# Nanobody design against a Sporomusaceae DUF6036 domain-containing protein

Target, a DUF6036 domain-containing protein from Sporomusaceae: MDSRAKIVLAAQIEDPLKRQMRVAAIIATELEQKGTQAVLVGGSAVEFYTVANYLTRDIDFVVTKPDHIGEVMTGLGFKNDSGTWYLPEYQQVVVEFPKGPLDGSWERVQKVIGPDGTSVNIISVEDILIDRASGIRFWNDPDEWVKYIMVGNYDRIDWEYLEQRARDLQCDAVIQTSKEWAKEKREIFRQDSGDLQAEAEKKS

Starting nanobody, numbered sequentially along the chain: EVQLVESGGGLVQPGRSLTLSCAASGFNFRITIMGWYRQAPGKQRELVAAILRKVTFDADSVKGRFTISRDNAKNSIYLQMNSLRPEDTALYYCAASPVSGRRRYWGQGTQVTVSS

Backbone model:
């Protein structure tokens, strides 16, 4: 089955997490065949790290070699509208390619495993936290998503790396304020995260 | 267009209870952090409680007295306020923070006055 047919089948999946993961994996595979690596960033990464099992329209990829994006996406049947790639008959599937290079460490890129065993590369929790903290510091973005990411991942975060990078990028005050908040609240999150995980599995 | 409509404010005596409601539209409610903030005269707006799915957080000043909840079918959040005190007097705002992380949206506010 060619990749265009795989995309059409994936776009028909009702479960949003399973659908978005399958579509992302197909795109990443096609890009890799052209020598281009793709990494989930932005809202996709925020959604993953907060264990949200909601419908998301956007798949946000940063790639190593942007020259092949147009060829791959057009070949898969996507259309472009001002930098946003969409499928005409499956408007729940939207893909964006924020300008690279990856604002973070490629050595820390993680692999996310979907409900059906598919996998896609994702920006580290530390680097997506820096991305969002920079938005708070320099564009006055709301701070609650940084807090929710931190509380849900508190014990797995490499705080030394995160805090050093935050100092280097002048968003360390945001990181410290959010860390103090998350440390206090993580007991509440731990008790409830089992319910979130179980609910996500039931919907899949 | 994002819309947040608060209701349920009013004048109440100390020690009594009040329930605030906020009806939301114009965004994907299920993947949005929803919250209640309050602003007393001459003070900065402060977070009272927030909720994403079933995970909730409360300000220390209201812990044990206020409870945030959400109803996804009605696209609504609520704030149950028990054991009200005069220092809870404030304009209470519903707020929405979609997963994009780029802005927070605000309702118009509903006044809560706790007075003898």
């Amino acid at each position: 089955m060619d990749s265009r047919a795989k995309i059409v089948l994936a776009a028909q999946i009702e479960d949003p997490l399973k659908r978005q993961m399958r579509v992302a994996a197909i795109i990443a595979t096609e890009l890799e065949q052209k020598g281009t690596q793709a990494v989930l960033v932005g809202g996709s990464a925020v959604e993953f790290y907060t264990v949200a099992n909601y419908l998301t329209r956007d798949i946000d990829f940063v790639v190593t070699k942007p020259d092949h994006i147009g060829e791959v996406m057009t070949g898969l049947g996507f259309k472009n509208d001002s930098g946003t790639w969409y499928l005409p008959e499956y408007q729940q599937v939207v893909v964006e390619f924020p300008k690279g290079p990856l604002d973070g460490s490629w050595e820390r890129v993680q692999k996310v495993i979907g409900p059906d065993g598919t996998s896609v590369n994702i920006i580290s929790v530390e680097d997506i936290l820096i991305d969002r903290a920079s938005g708070i510091r320099f564009w006055n973005d709301p701070d609650e998503w940084v807090k929710y990411i931190m509380v849900g991942n508190y014990d797995r975060i490499d705080w030394e790396y995160l805090e050093q990078r935050a100092r280097d990028l002048q968003c360390d005050a945001v990181i410290q304020t959010s860390k103090e908040w998350a440390k206090e609240k993580r007991e509440i999150f731990r008790q409830d995260s089992g319910d979130l995980q179980a609910e996500a599995e039931k919907k899949s | 267009e994002v819309q947040l409509v608060e209701s349920g404010g009013g004048l109440v005596q100390p020690g009594r209870s009040l329930t605030l409601s906020c009806a939301a539209s114009g965004f994907n409610f299920r993947i949005t952090i929803m919250g209640w903030y309050r602003q007393a005269p001459g003070k900065q707006r402060e977070l009272v409680a927030a909720i994403l799915r079933k995970v909730t957080f409360d300000a220390d000043s209201v812990k044990g007295r206020f409870t945030i909840s959400r109803d996804n079918a009605k696209n609504s959040i609520y704030l149950q306020m028990n054991s009200l005190r005069p220092e809870d007097t404030a304009l209470y705002y519903c707020a929405a923070s979609p997963v994009s992380g780029r802005r927070r949206y605000w309702g118009q506010g509903t006044q809560v006055t706790v007075s003898s």

All structures and outcomes here are computed rather than measured, and real binding may differ.

## Candidate 1: V55E

V55E, in the binder's CDR2, is expected to hurt badly. Valine rests against target Y148, F189 and D192, whereas the glutamate variant has no reliable predicted placement. A negative charge probably fits poorly between aromatic rings and an aspartate.

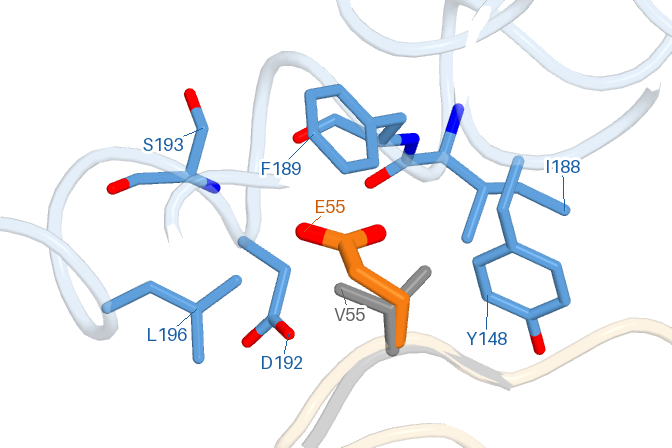
V55E laid onto the earlier pose, with the old side chain gray, the new one orange and target residues, including Y148, F189 and D192, blue. Each close-up shows one of several predicted models, with close polar atoms joined by dashes; a bond that most other predictions lack is treated as absent in the text.

## Candidate 2: S97L

The CDR3 replacement S97L is predicted to make little difference. Serine hydrogen bonds to target E144 and W145, while leucine packs against both and P142. Binder Y37 and T56 gain hydrogen bonds, but F57 loses contact with target Y148 and K185, so the changes may cancel. The starting design stays.

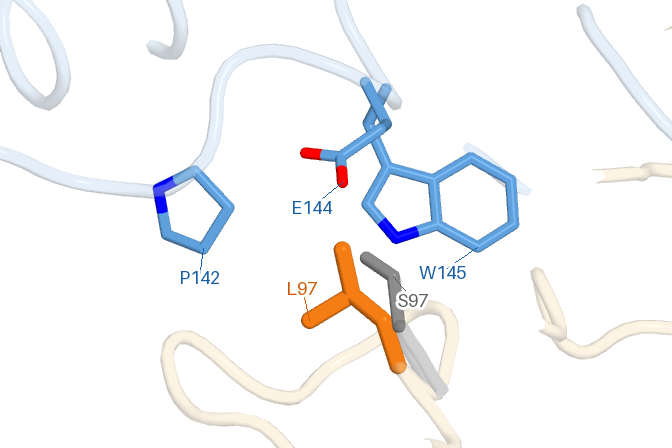
S97L beside target P142, E144 and W145.

## Candidate 3: I33V, S100G and G101S

The calculation favors I33V in CDR1 combined with S100G and G101S in CDR3. Valine keeps isoleucine's contacts with target E144, W145 and Y148. Position 100 loses its backbone hydrogen bond to target R132, and position 101 still only grazes the surface. Nearby, binder R102 gains a salt bridge to target D131. No replacement can be credited alone, and all three carry forward.

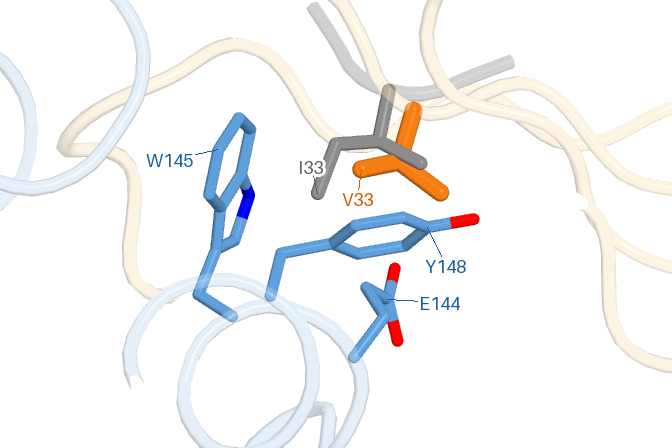
I33V beside target E144, W145 and Y148.

## Candidate 4: V33I, G100S and R104N

Combining the reversions V33I and G100S with R104N in CDR3 is predicted to be very harmful. In the best design so far, R104 touches target P142 and forms salt bridges with D143 and E144, which neutral asparagine cannot do. The variant cannot be placed confidently, so that loss cannot be separated from the effects of the reversions.

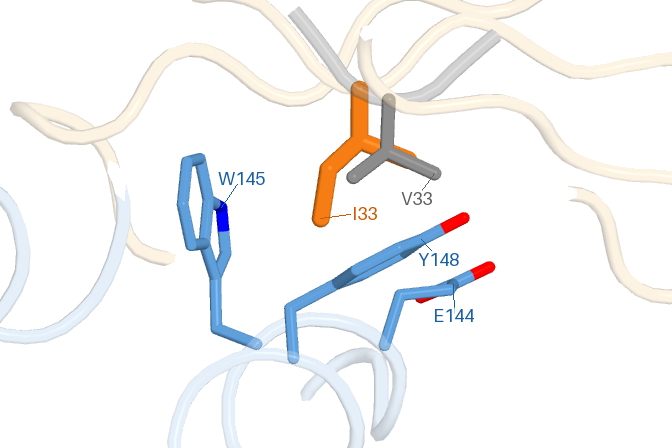
V33I with target E144, W145 and Y148.

## Candidate 5: R53N, V99D and R102D

R53N in CDR2, with V99D and R102D in CDR3, is strongly disfavored and yields no dependable complex. Beforehand, R53 only brushes target V51, V99 lies against target V46, E47 and W145, and R102 pairs with target D131 and D141. Both new aspartates would face acidic residues, making repulsion a plausible cause.

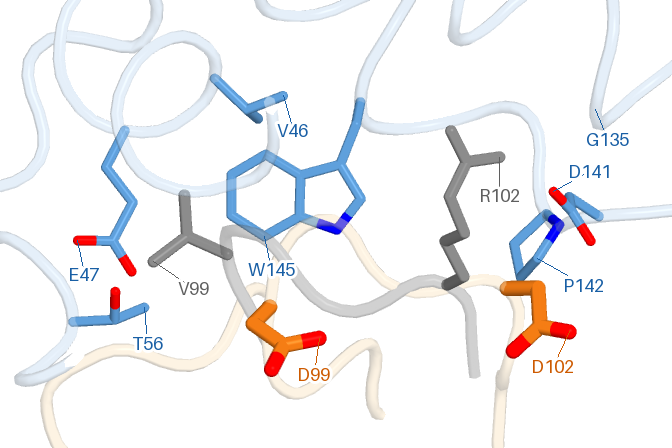
V99D and R102D with target V46, E47, D141 and W145.

## Candidate 6: V55K

V55K is expected to hurt severely. Valine contacts target Y148 and F189 and makes a backbone hydrogen bond to Y148, but with lysine the binding arrangement becomes uncertain. Since both charges fare poorly, this site appears to need a nonpolar side chain.

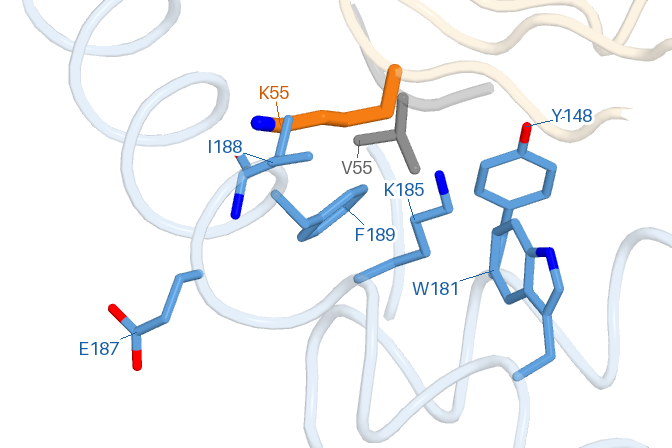
V55K laid onto the earlier pose, near target Y148, W181, K185 and F189.

## Candidate 7: F57I

In CDR2, F57I is predicted to be helpful. Phenylalanine touches target Y148 and W181, and isoleucine adds E144 and K147. Binder Y37 gains a hydrogen bond to target E144 as binder S97 loses its own, and binder T56 now bonds to target W181 and K185. The smaller, branched side chain may let its neighbors settle closer. F57I joins the best design so far.

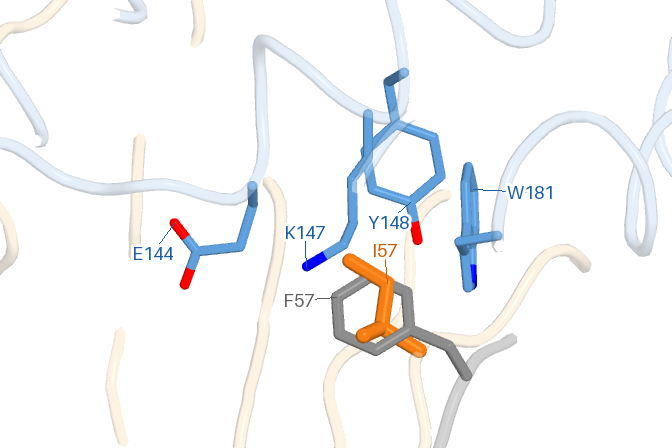
F57I among target E144, K147, Y148 and W181.

## Candidate 8: R104N

On its own, R104N is predicted to be harmless, with no clear benefit. Asparagine still touches target P142 but gives up the salt bridges to D143 and E144, and binder D58 loses its pairing with target K185. These charge pairs seem dispensable in this background. The design retains R104.

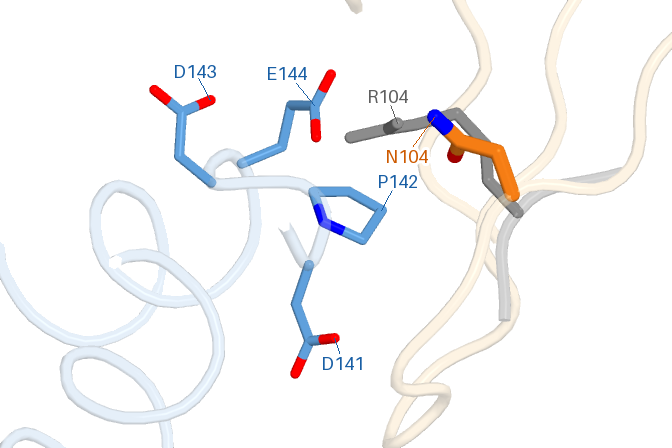
R104N near target P142, D143 and E144.

## Candidate 9: I31F, R53Y and I57L

The calculation strongly disfavors I31F in CDR1 together with R53Y and I57L. Position 31 keeps its contacts with target V51 and Y54. Tyrosine 53 lies against target V51 and F189, giving up arginine's salt bridge to D192. Leucine 57 loses target E144, and hydrogen bonds from binder Y37 and the T56 backbone disappear. Much of what came with F57I is thus undone, though any of the three replacements could contribute.

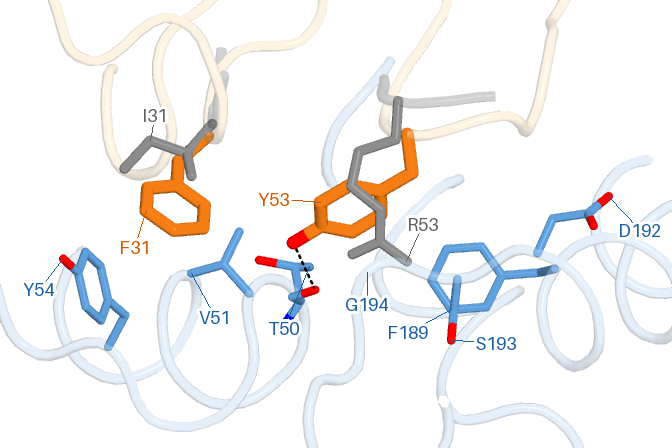
R53Y and I31F near target V51, Y54, F189 and D192.

## Candidate 10: S97L

Applied to the best design so far, S97L is expected to help. Leucine exchanges serine's side-chain hydrogen bond to target W145 for packing against P142, E144 and W145, and keeps the backbone bond to W145. Binder R104 loses its salt bridge to target D143.

Unlike in candidate 2, serine has already lost its bond to target E144, which may make it cheaper to replace. S97L carries forward.

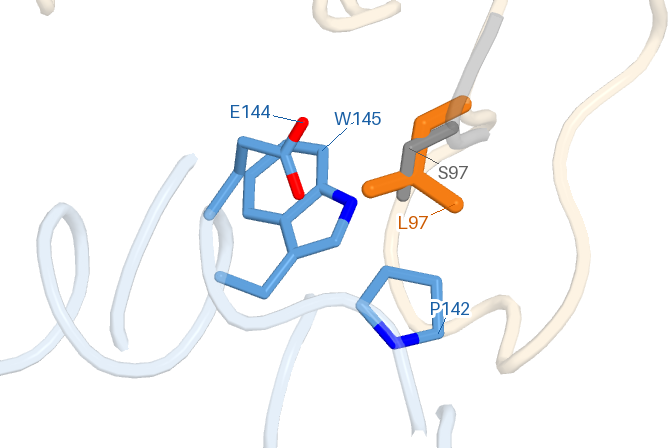
S97L with target P142, E144 and W145.

## Candidate 11: N28T

N28T in CDR1 is predicted to be neutral and is not adopted. Asparagine only skims target Y54, and threonine makes no consistent contact, as suits a position at the edge of the interface.

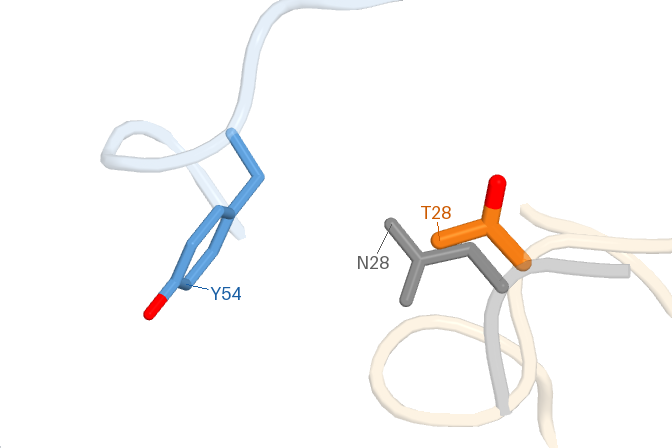
N28T near target Y54.

## Candidate 12: V33L

V33L is predicted to do substantial harm. Leucine touches target E144, W145 and Y148, just as valine does. However, binder L97 and P98 lose their backbone hydrogen bonds to W145, while binder S101 gains one, and binder D58 loses its salt bridge to target K185. Isoleucine is accommodated here in the starting design, so leucine's different branching, more than its size, may disturb CDR3.

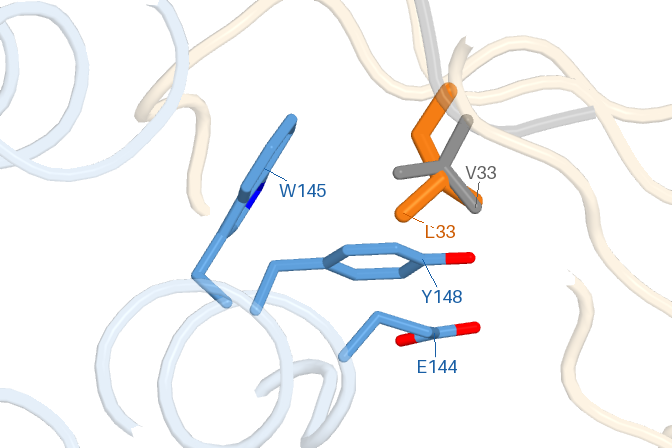
V33L against target E144, W145 and Y148.

## Candidate 13: K54R

The calculation is indifferent to K54R in CDR2. Lysine touches target D192 and forms a salt bridge with D195, while arginine pairs with both. The extra pairing brings no evident gain, perhaps because water competes for these charges. K54 stays.

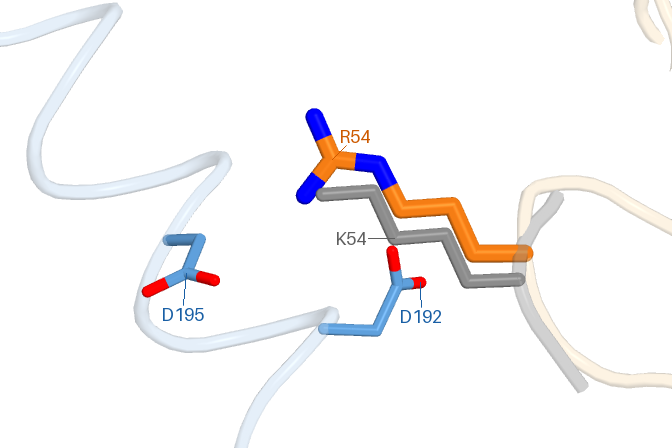
K54R beside target D192 and D195.

## Candidate 14: V55I, T56I and R102D

Together, V55I, T56I and R102D are expected to hurt. Isoleucine 55 preserves most of valine's contacts, but isoleucine 56 loses threonine's hydrogen bonds to target W181 and K185. Aspartate 102 gives up the salt bridges to target D131 and D141 and puts a like charge near D141. Binder D58 and K63 also lose salt bridges. Positions 56 and 102 look the likelier causes, although neither is isolated here.

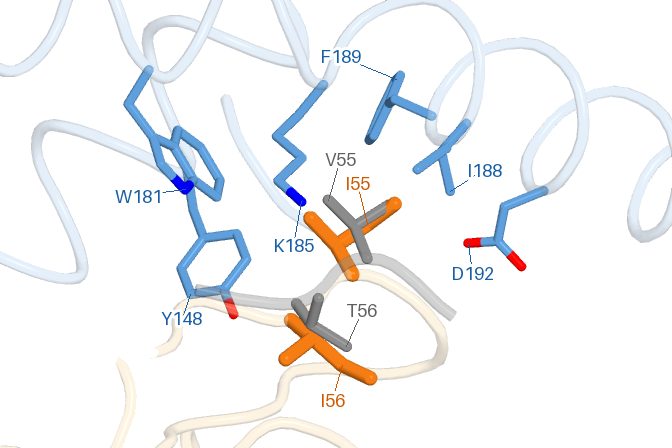
V55I and T56I near target Y148, W181, K185 and F189.

## Candidate 15: K54N, V55F and V99E

The set K54N, V55F and V99E is heavily disfavored, leaving no trustworthy model of the complex. Asparagine removes the charge that pairs with target D195, and phenylalanine may crowd valine's site by target Y148, W181 and F189. Glutamate brings a negative charge to where V99 meets target V46, E47 and W145. Their separate effects are unknown.

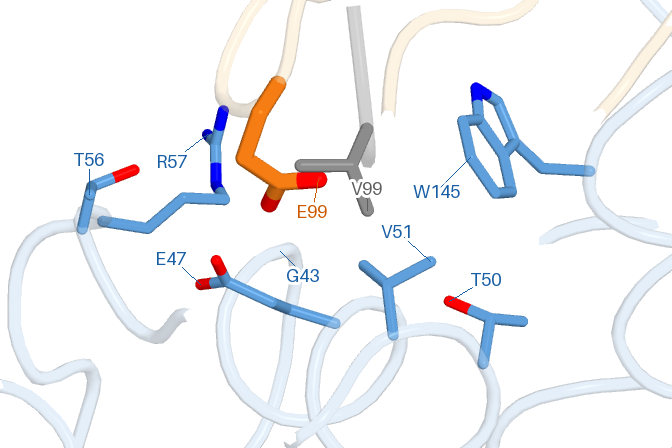
V99E laid onto the earlier pose, near target E47, V51, R57 and W145.

## Candidate 16: T56D

T56D in the binder's CDR2 is expected to hurt greatly. Threonine bonds through its backbone to target W181 and K185, and through its hydroxyl to K185. Aspartate might seem a good partner for that lysine, yet no convincing placement emerges. Threonine's shape and hydroxyl may both matter, but the contacts do not settle the cause.

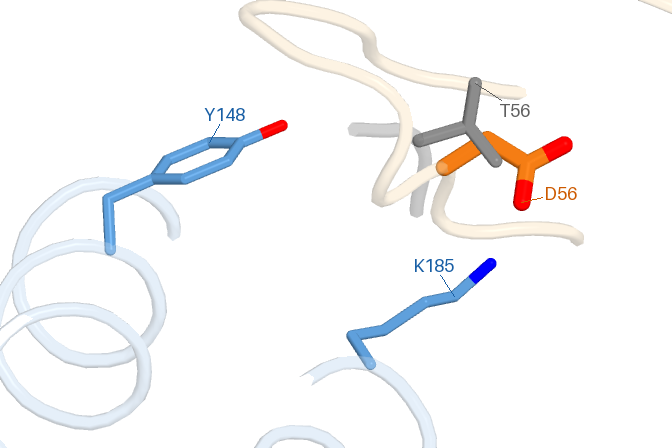
T56D laid onto the earlier pose, beside target Y148 and K185.

## The final design and what the target wants

The best design overall is candidate 10, which carries I33V, F57I, S97L, S100G and G101S. The calculation favors it strongly over the start and models its interface confidently.

Final sequence: EVQLVESGGGLVQPGRSLTLSCAASGFNFRITVMGWYRQAPGKQRELVAAILRKVTIDADSVKGRFTISRDNAKNSIYLQMNSLRPEDTALYYCAALPVGSRRRYWGQGTQVTVSS

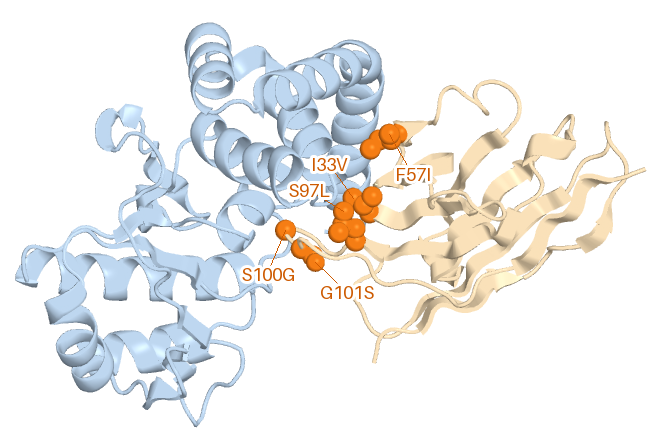
The final complex, with the target pale blue, the binder pale orange and the side chains that differ from the start as orange spheres.

The predictions favor a nonpolar core fitted around target W145, Y148 and W181: valine at binder positions 33, 55 and 99, isoleucine at 57 and leucine at 52 and 97. Shape and context appear to matter, since leucine 97 helps only after other replacements are in place. Hydrogen bonds from binder Y37, T56 and the CDR3 backbone support this core.

Around it, the preferred design keeps positive side chains at 53, 54 and 102, facing target D192, D195 and the D131/D141 pair, respectively. N28T, K54R and R104N are tolerated. The predictions argue against either charge at 55, leucine at 33 and aspartate at 56. Acidic residues at 99 and 102 also look unfavorable, though that evidence comes only from combined replacements.